# Substitutions in an antibody Fv against a Streptomyces Ig domain-containing protein

The target was an Ig domain-containing protein from Streptomyces: QQARFRGLKTNWHLSAVEPGKRWSLQELDADGKPVGAPQAVVAPTPELDAGPLPAAAKGALYEATVKTNTTATTRYAVTSGTLPAGLVLNADTGGIVGTPVRTGAAPFTVTAYQSSGQPTARRDYVIEVGGH

The starting Fv, with each chain numbered sequentially: VH: QVQLVQSGAEVKKPGSSVKVSCKASGYTITNHHTHWVRQAPGQGLEWIGWILLKIDWTEYNEKFKGKATITADESTNTAYMELSSLRSEDTAVYYCARGEDSPNLAYWGQGTLVTVSS VL: DIQMTQSPSTLSASVGDRVTITCRSSQSLLDESGNNRLEWYQQKPGKAPKLLIYKASTLQSGVPARFSGSGSGTEFTLTISSLQPDDFATYYCFQSQSAPLTFGQGTKVEVK

Folding the sequences together gives this model.
Amino acid sequence: QQARFRGLKTNWHLSAVEPGKRWSLQELDADGKPVGAPQAVVAPTPELDAGPLPAAAKGALYEATVKTNTTATTRYAVTSGTLPAGLVLNADTGGIVGTPVRTGAAPFTVTAYQSSGQPTARRDYVIEVGGH
Amino acid sequence: QVQLVQSGAEVKKPGSSVKVSCKASGYTITNHHTHWVRQAPGQGLEWIGWILLKIDWTEYNEKFKGKATITADESTNTAYMELSSLRSEDTAVYYCARGEDSPNLAYWGQGTLVTVSS
Amino acid sequence: DIQMTQSPSTLSASVGDRVTITCRSSQSLLDESGNNRLEWYQQKPGKAPKLLIYKASTLQSGVPARFSGSGSGTEFTLTISSLQPDDFATYYCFQSQSAPLTFGQGTKVEVK
């Protein structure tokens, strides 16, 4: 795959080493010949924030956020397990808010989706709900 | 084999509603997008919206918000689209299709003609 | 929203002709995985659309090799290398990059 940049005196050639993830960017002179060594460009893999999530307390307001490292995410969903009773996931923002009503460990999986409808990141989490 | 079978043609009066069904076989609709697509007589294809039941996710083309309601029933493996407050310009063939990551719309229902006339 | 524009709207051709249909999107269809989320569909009167090409250039199983797709980003082409009688139909491009998903307005390929 090749790309050219206009408005500069220098041309560039972008080629895929690993499509969608690793690229080689080569500066070219006006005649299309290489100038210097190519440089690596790596697109970040979409992923959700690493845990652990903060512990919660029964009866107290809880707030946490799960987000991806990309601005392309348009929806978050719990796709395995359940949040602690009393907590909800905001599908648009990744915010987890509410007041848990029972103690215990709540394992669950969050999946992030793009506007195409495609899932792009998944991560397992646990929220520990203590007394009080 | 994957198959989508839609309910039969409907003739409706203006102001009424219609609910078109799309029964899937060969797969479980819960885990796949089900799309709805409209084609008015002599016109092109228009995307109405989708449902992904697994995560309770519906999306609508803004043109059809308030007009179309997309639902699904996991127990009968059937998707539905209801059109409300029907007008003559809602006369069209309505298709359901199964969406995937890729290819997206490889499987289509046979289409349901909805005719709105006095 | 992503607008999809096909050209031409109608194309008259004879059996054996090379047919080229173009599709332009108002935004890039290249996703984070490096795939173009662009598809081509064929539709004959009274029938559901049939998928021909996905990811801009990947031929769907069972589709004749005379069909090919090319392009990336915002400009895409469907080519029929040697038109057959079965190919007189209407062709649509479709983007699945971003909801609302959108079709081009269609290109009718008809007998010259």

All structures and changes in binding described here were computed predictions, and none was measured.

1. Light-chain Ser98→Tyr ranked far lower than the starting design. In CDR-L3, the serine had hydrogen-bonded to target Ser115, whereas the tyrosine candidate could not be placed reliably on the target. The ring was perhaps too bulky for this spot, and the starting Fv remained the working design.

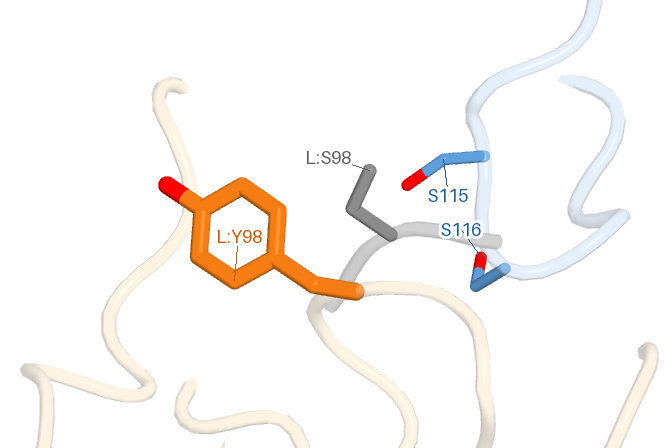
Light-chain Ser98→Tyr beside target Ser115 and Ser116, with the old side chain gray, the new one orange and target residues blue. Throughout, dashed lines are the polar contacts of just the one model drawn; the text goes by what most predictions agree on, which may be fewer bonds.

2. Heavy-chain Leu52→Tyr was expected to give a stronger binder and entered the working design. The CDR-H2 leucine had only grazed target Tyr113, while tyrosine both packed against it and hydrogen-bonded to it, so its longer reach and polar tip probably helped. Among other shifts, heavy-chain Ile55 traded target Tyr113 for Arg75 and Ala91, heavy-chain Lys54 no longer lay near the like charge of target Arg122, and light-chain Ser98 lost its hydrogen bond.

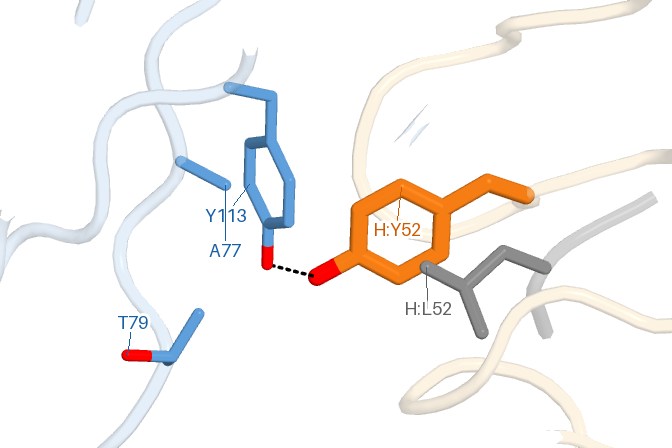
Heavy-chain Leu52→Tyr with target Ala77, Thr79 and Tyr113.

3. Light-chain Arg37→Lys was predicted to be harmful and was dropped. Both side chains lay against target Gln118 from CDR-L1 and hydrogen-bonded to it, so the contacts did not explain the loss. Keeping the positive charge was evidently not enough.

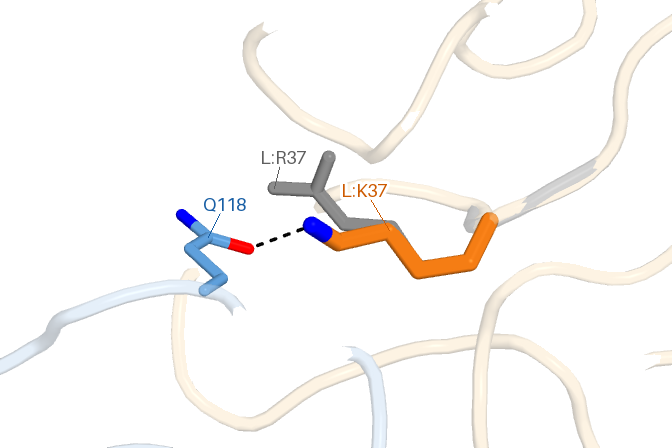
Light-chain Arg37→Lys at target Gln118, with the old binder superposed on the new pose.

4. Light-chain Ser33→Thr left the ranking about level and was not kept. This CDR-L1 serine had brushed target Lys21 and Pro46, and threonine was just as peripheral, near Gly20 and Pro46. The extra methyl group apparently found nothing useful to rest on.

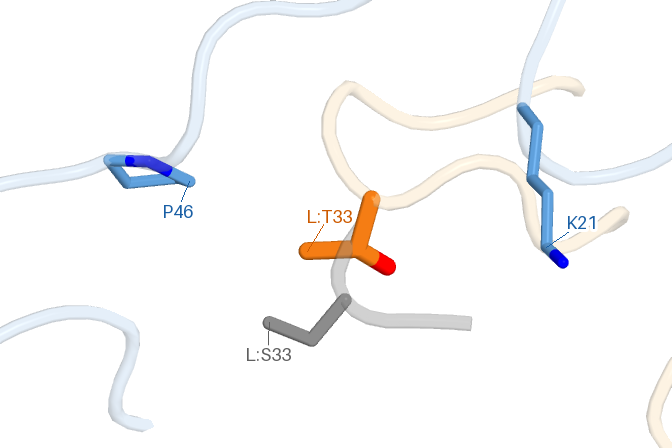
Light-chain Ser33→Thr near target Lys21 and Pro46.

5. With heavy-chain Lys54→Leu, the candidate was expected to be a weaker binder, so lysine stayed. It had reached the edge of target Ala77 and Val78 from CDR-H2, while leucine made no lasting contact. Neighboring contacts were reshuffled, including the loss of heavy-chain Ile55 from target Ala91. A long, polar side chain may have suited this margin better than a hydrophobic one.

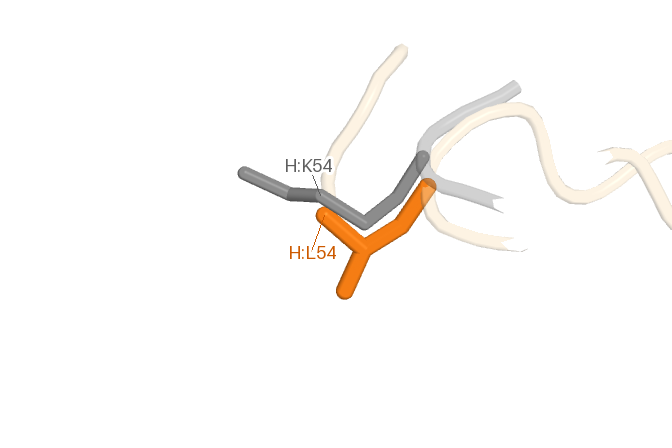
Heavy-chain Lys54→Leu, with the old binder superposed on the new pose and no target residue near enough to draw.

6. Heavy-chain Ser102→Val was predicted to be harmless but offered no gain and was set aside. The CDR-H3 serine had skimmed target Pro119, and valine found no consistent partner. The hydrogen bond from heavy-chain Tyr52 to target Tyr113 disappeared while that from light-chain Ser98 to target Ser115 returned, so changes elsewhere may have cancelled out.

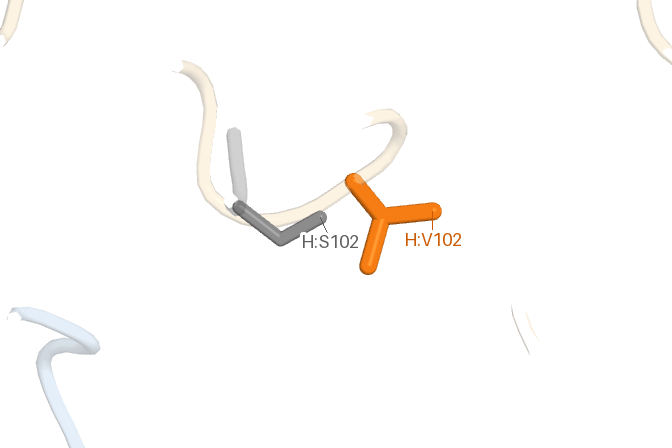
Heavy-chain Ser102→Val, with the old binder overlaid on the new pose and no target residue within drawing range.

7. Light-chain Ala99→Leu ranked higher and was carried forward. In the working design, this CDR-L3 alanine had scarcely reached target Ser115 and Ser116, but leucine packed against both. Fuller coverage of that loop seemed to outweigh the contacts lost along it, from heavy-chain His33 and Trp50 and from a backbone hydrogen bond of light-chain Ser96.

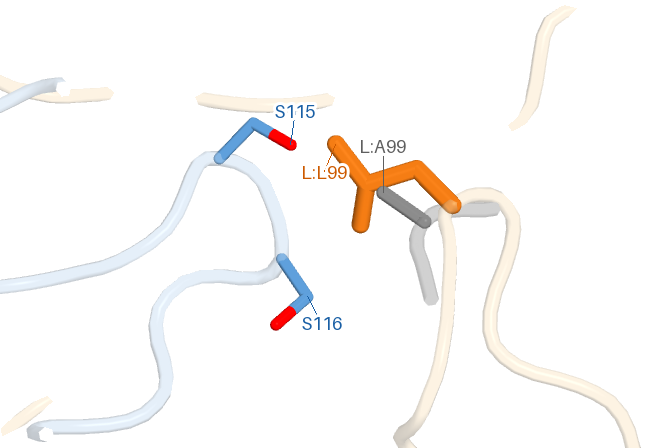
Light-chain Ala99→Leu with target Ser115 and Ser116.

8. Light-chain Ser33→Glu was expected to weaken binding and was rejected. Serine's faint contact with target Pro46 gave way to equally faint ones with Gln118, Pro119 and Thr120. A plausible cost was bringing a carboxylate to the interface without a partner, next to the already acidic light-chain Glu32.

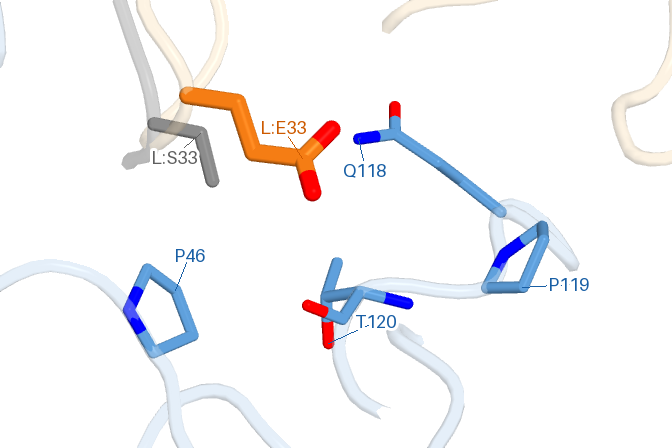
Light-chain Ser33→Glu among target Pro46, Gln118, Pro119 and Thr120.

9. Light-chain Ser33→Asn was predicted to be helpful, and this candidate became the working design. Where serine had only brushed target Pro46, asparagine rested against it and hydrogen-bonded to the backbone of target Thr120. The neutral amide appeared to have the length and geometry to bridge the two segments, which neither threonine nor glutamate had done.

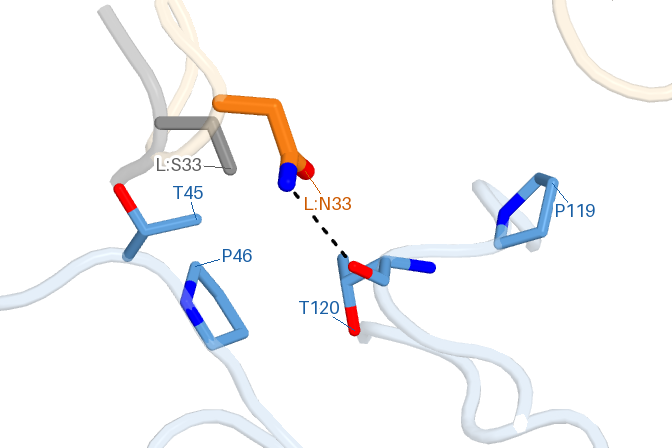
Light-chain Ser33→Asn with target Thr45, Pro46, Pro119 and Thr120.

10. Heavy-chain Trp57→Tyr was expected to make a much weaker binder, and tryptophan was retained. Its indole, in CDR-H2, had spread across target Arg75, Tyr113, Ser115 and Gly117. With tyrosine, no trustworthy binding arrangement emerged, which suggested that a single ring could not replace that broad surface.

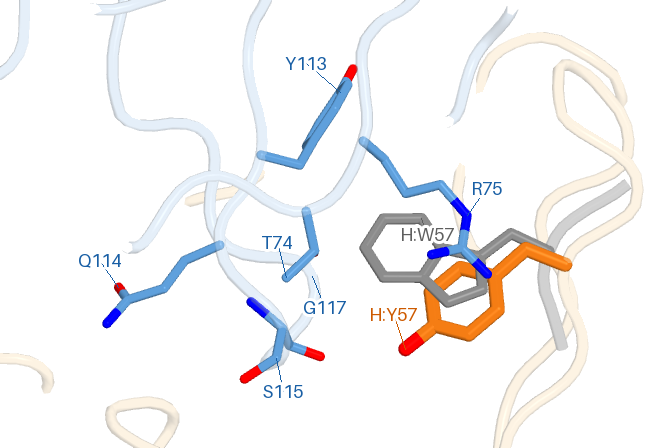
Heavy-chain Trp57→Tyr, with the candidate superposed on the earlier pose, beside target Arg75, Tyr113, Ser115 and Gly117.

11. Light-chain Arg37→His made no appreciable difference to the ranking, and arginine stayed. Histidine kept the packing against target Gln118 but lost the hydrogen bond. Since lysine had kept that bond and still ranked lower, the flat face shared by guanidinium and imidazole may have mattered more than the bond or the charge.

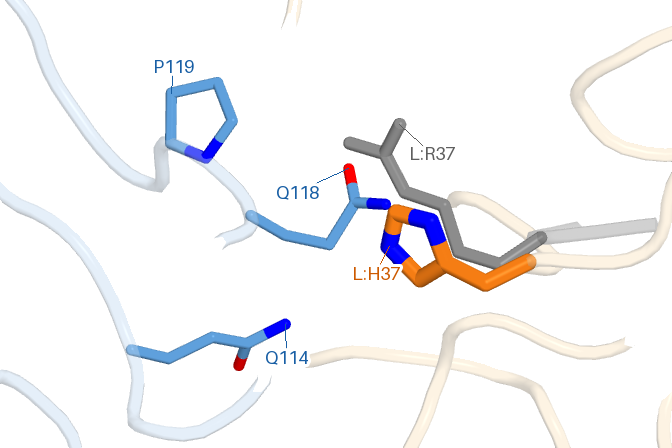
Light-chain Arg37→His near target Gln114, Gln118 and Pro119.

12. Light-chain Leu30→Tyr was predicted to be neutral and was not adopted. The CDR-L1 leucine had hardly met target Glu18, whereas tyrosine lay against Glu18 and Pro19. The added contact was possibly too exposed to contribute much.

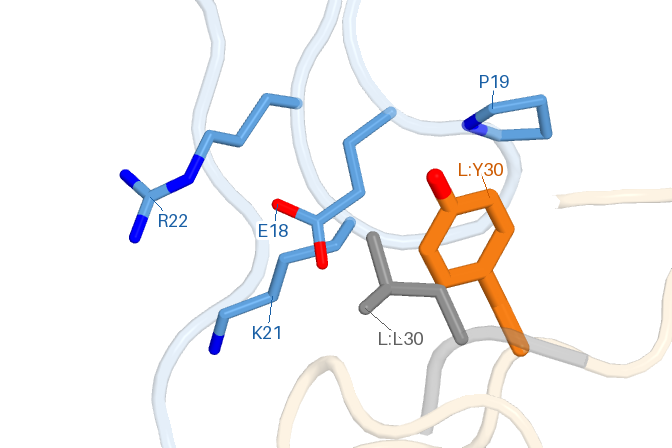
Light-chain Leu30→Tyr with target Glu18, Pro19, Lys21 and Arg22.

13. Heavy-chain Tyr52→Ile ranked far lower and was discarded. It removed the ring and hydroxyl that had engaged target Tyr113, and the complex could no longer be modelled with confidence. The original leucine had supported a pose without either feature, so isoleucine's branching next to the backbone may have been an additional problem.

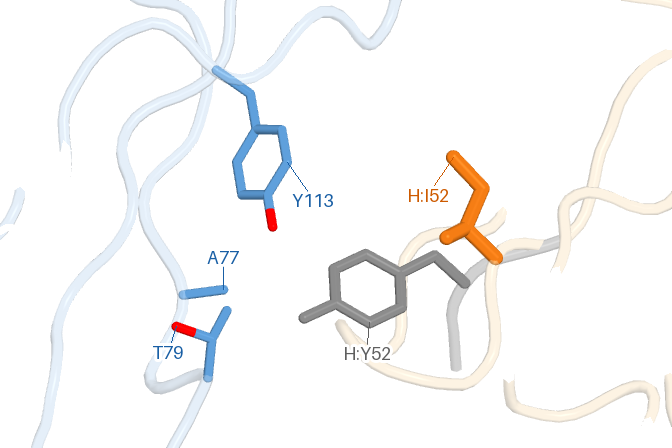
Heavy-chain Tyr52→Ile beside target Ala77, Thr79 and Tyr113.

14. The light-chain Asp31→Asn candidate ranked alongside the working design and did not replace it. Aspartate had made no stable target contact from CDR-L1. Asparagine hydrogen-bonded to target Gln118, and light-chain Glu32 gained a bond to target Gln114. These bonds may merely have replaced similar ones to water.

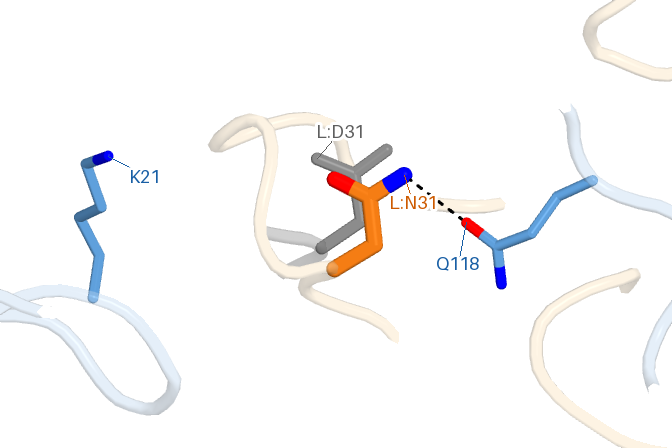
Light-chain Asp31→Asn near target Lys21 and Gln118.

15. Light-chain Leu101→Arg was predicted to be harmful, so leucine remained. It had only just reached target Ser116 from CDR-L3, while arginine hydrogen-bonded to that residue's backbone, and light-chain Glu32 again gained a bond to target Gln114. Accommodating a large charged group in place of a hydrophobic one probably cost more than the bonds returned.

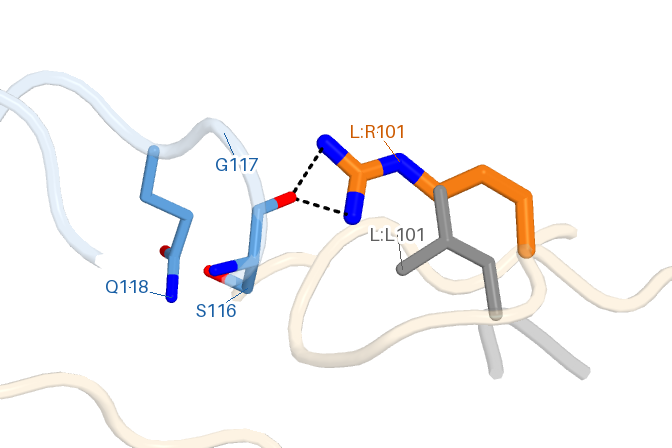
Light-chain Leu101→Arg with target Ser116, Gly117 and Gln118.

16. Light-chain Gly34→Arg left predicted binding essentially unchanged and was not taken up. The CDR-L1 glycine had had no regular target partner. Arginine formed a salt bridge with target Glu18 but also approached target Arg22, so attraction and repulsion may have offset each other.

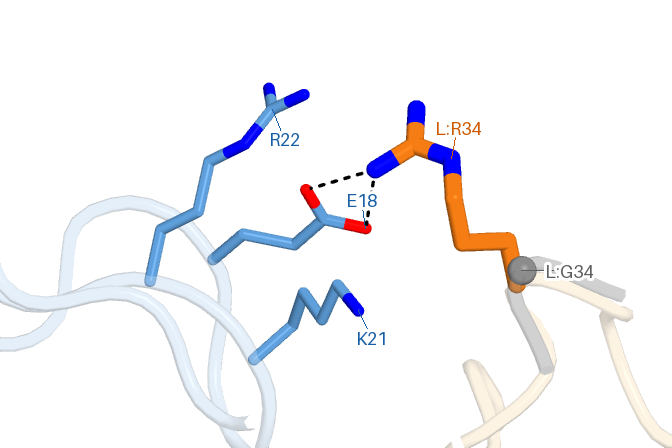
Light-chain Gly34→Arg beside target Glu18, Lys21 and Arg22.

The best design overall was candidate 9, carrying heavy-chain Leu52→Tyr / light-chain Ser33→Asn / light-chain Ala99→Leu. It ranked far higher than the starting Fv, and its interface was predicted with moderate confidence.

Its sequence was: VH: QVQLVQSGAEVKKPGSSVKVSCKASGYTITNHHTHWVRQAPGQGLEWIGWIYLKIDWTEYNEKFKGKATITADESTNTAYMELSSLRSEDTAVYYCARGEDSPNLAYWGQGTLVTVSS VL: DIQMTQSPSTLSASVGDRVTITCRSSQSLLDENGNNRLEWYQQKPGKAPKLLIYKASTLQSGVPARFSGSGSGTEFTLTISSLQPDDFATYYCFQSQSLPLTFGQGTKVEVK

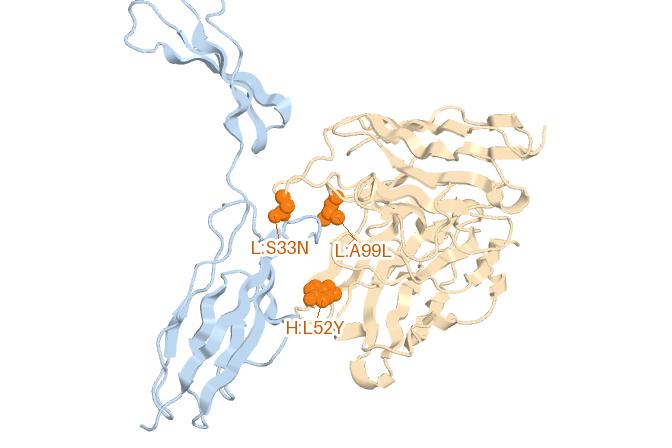
The whole final complex, with the target pale blue, the binder pale orange and the side chains that differ from the start as orange spheres.

The predictions favored a binder that gripped the target's Tyr113 to Thr120 stretch with both chains. On the heavy chain, this meant large aromatics: Tyr52 against target Tyr113, and Trp57 spanning from target Arg75 to the Ser115 to Gly117 loop. Lysine was preferred to leucine at heavy-chain position 54, where it hydrogen-bonded to the backbone of target Val78 in the final model. Heavy-chain Trp50 and Ile55 supplied further packing, and heavy-chain Asp101 formed a salt bridge with target Arg122, although none of these three was varied.

On the light chain, the predictions favored leucine's hydrophobic bulk at position 99 against target Ser115 and Ser116, a neutral amide at 33 between target Pro46 and Thr120, and arginine or histidine at 37 against target Gln118. They argued strongly against tyrosine at heavy-chain 57 or light-chain 98 and against isoleucine at heavy-chain 52. They also disfavored light-chain Glu33, Lys37 and Arg101. Extra contacts from light-chain positions 30, 31 and 34 brought no predicted gain, and all three improvements came where a glancing contact became close packing at or beside that central stretch.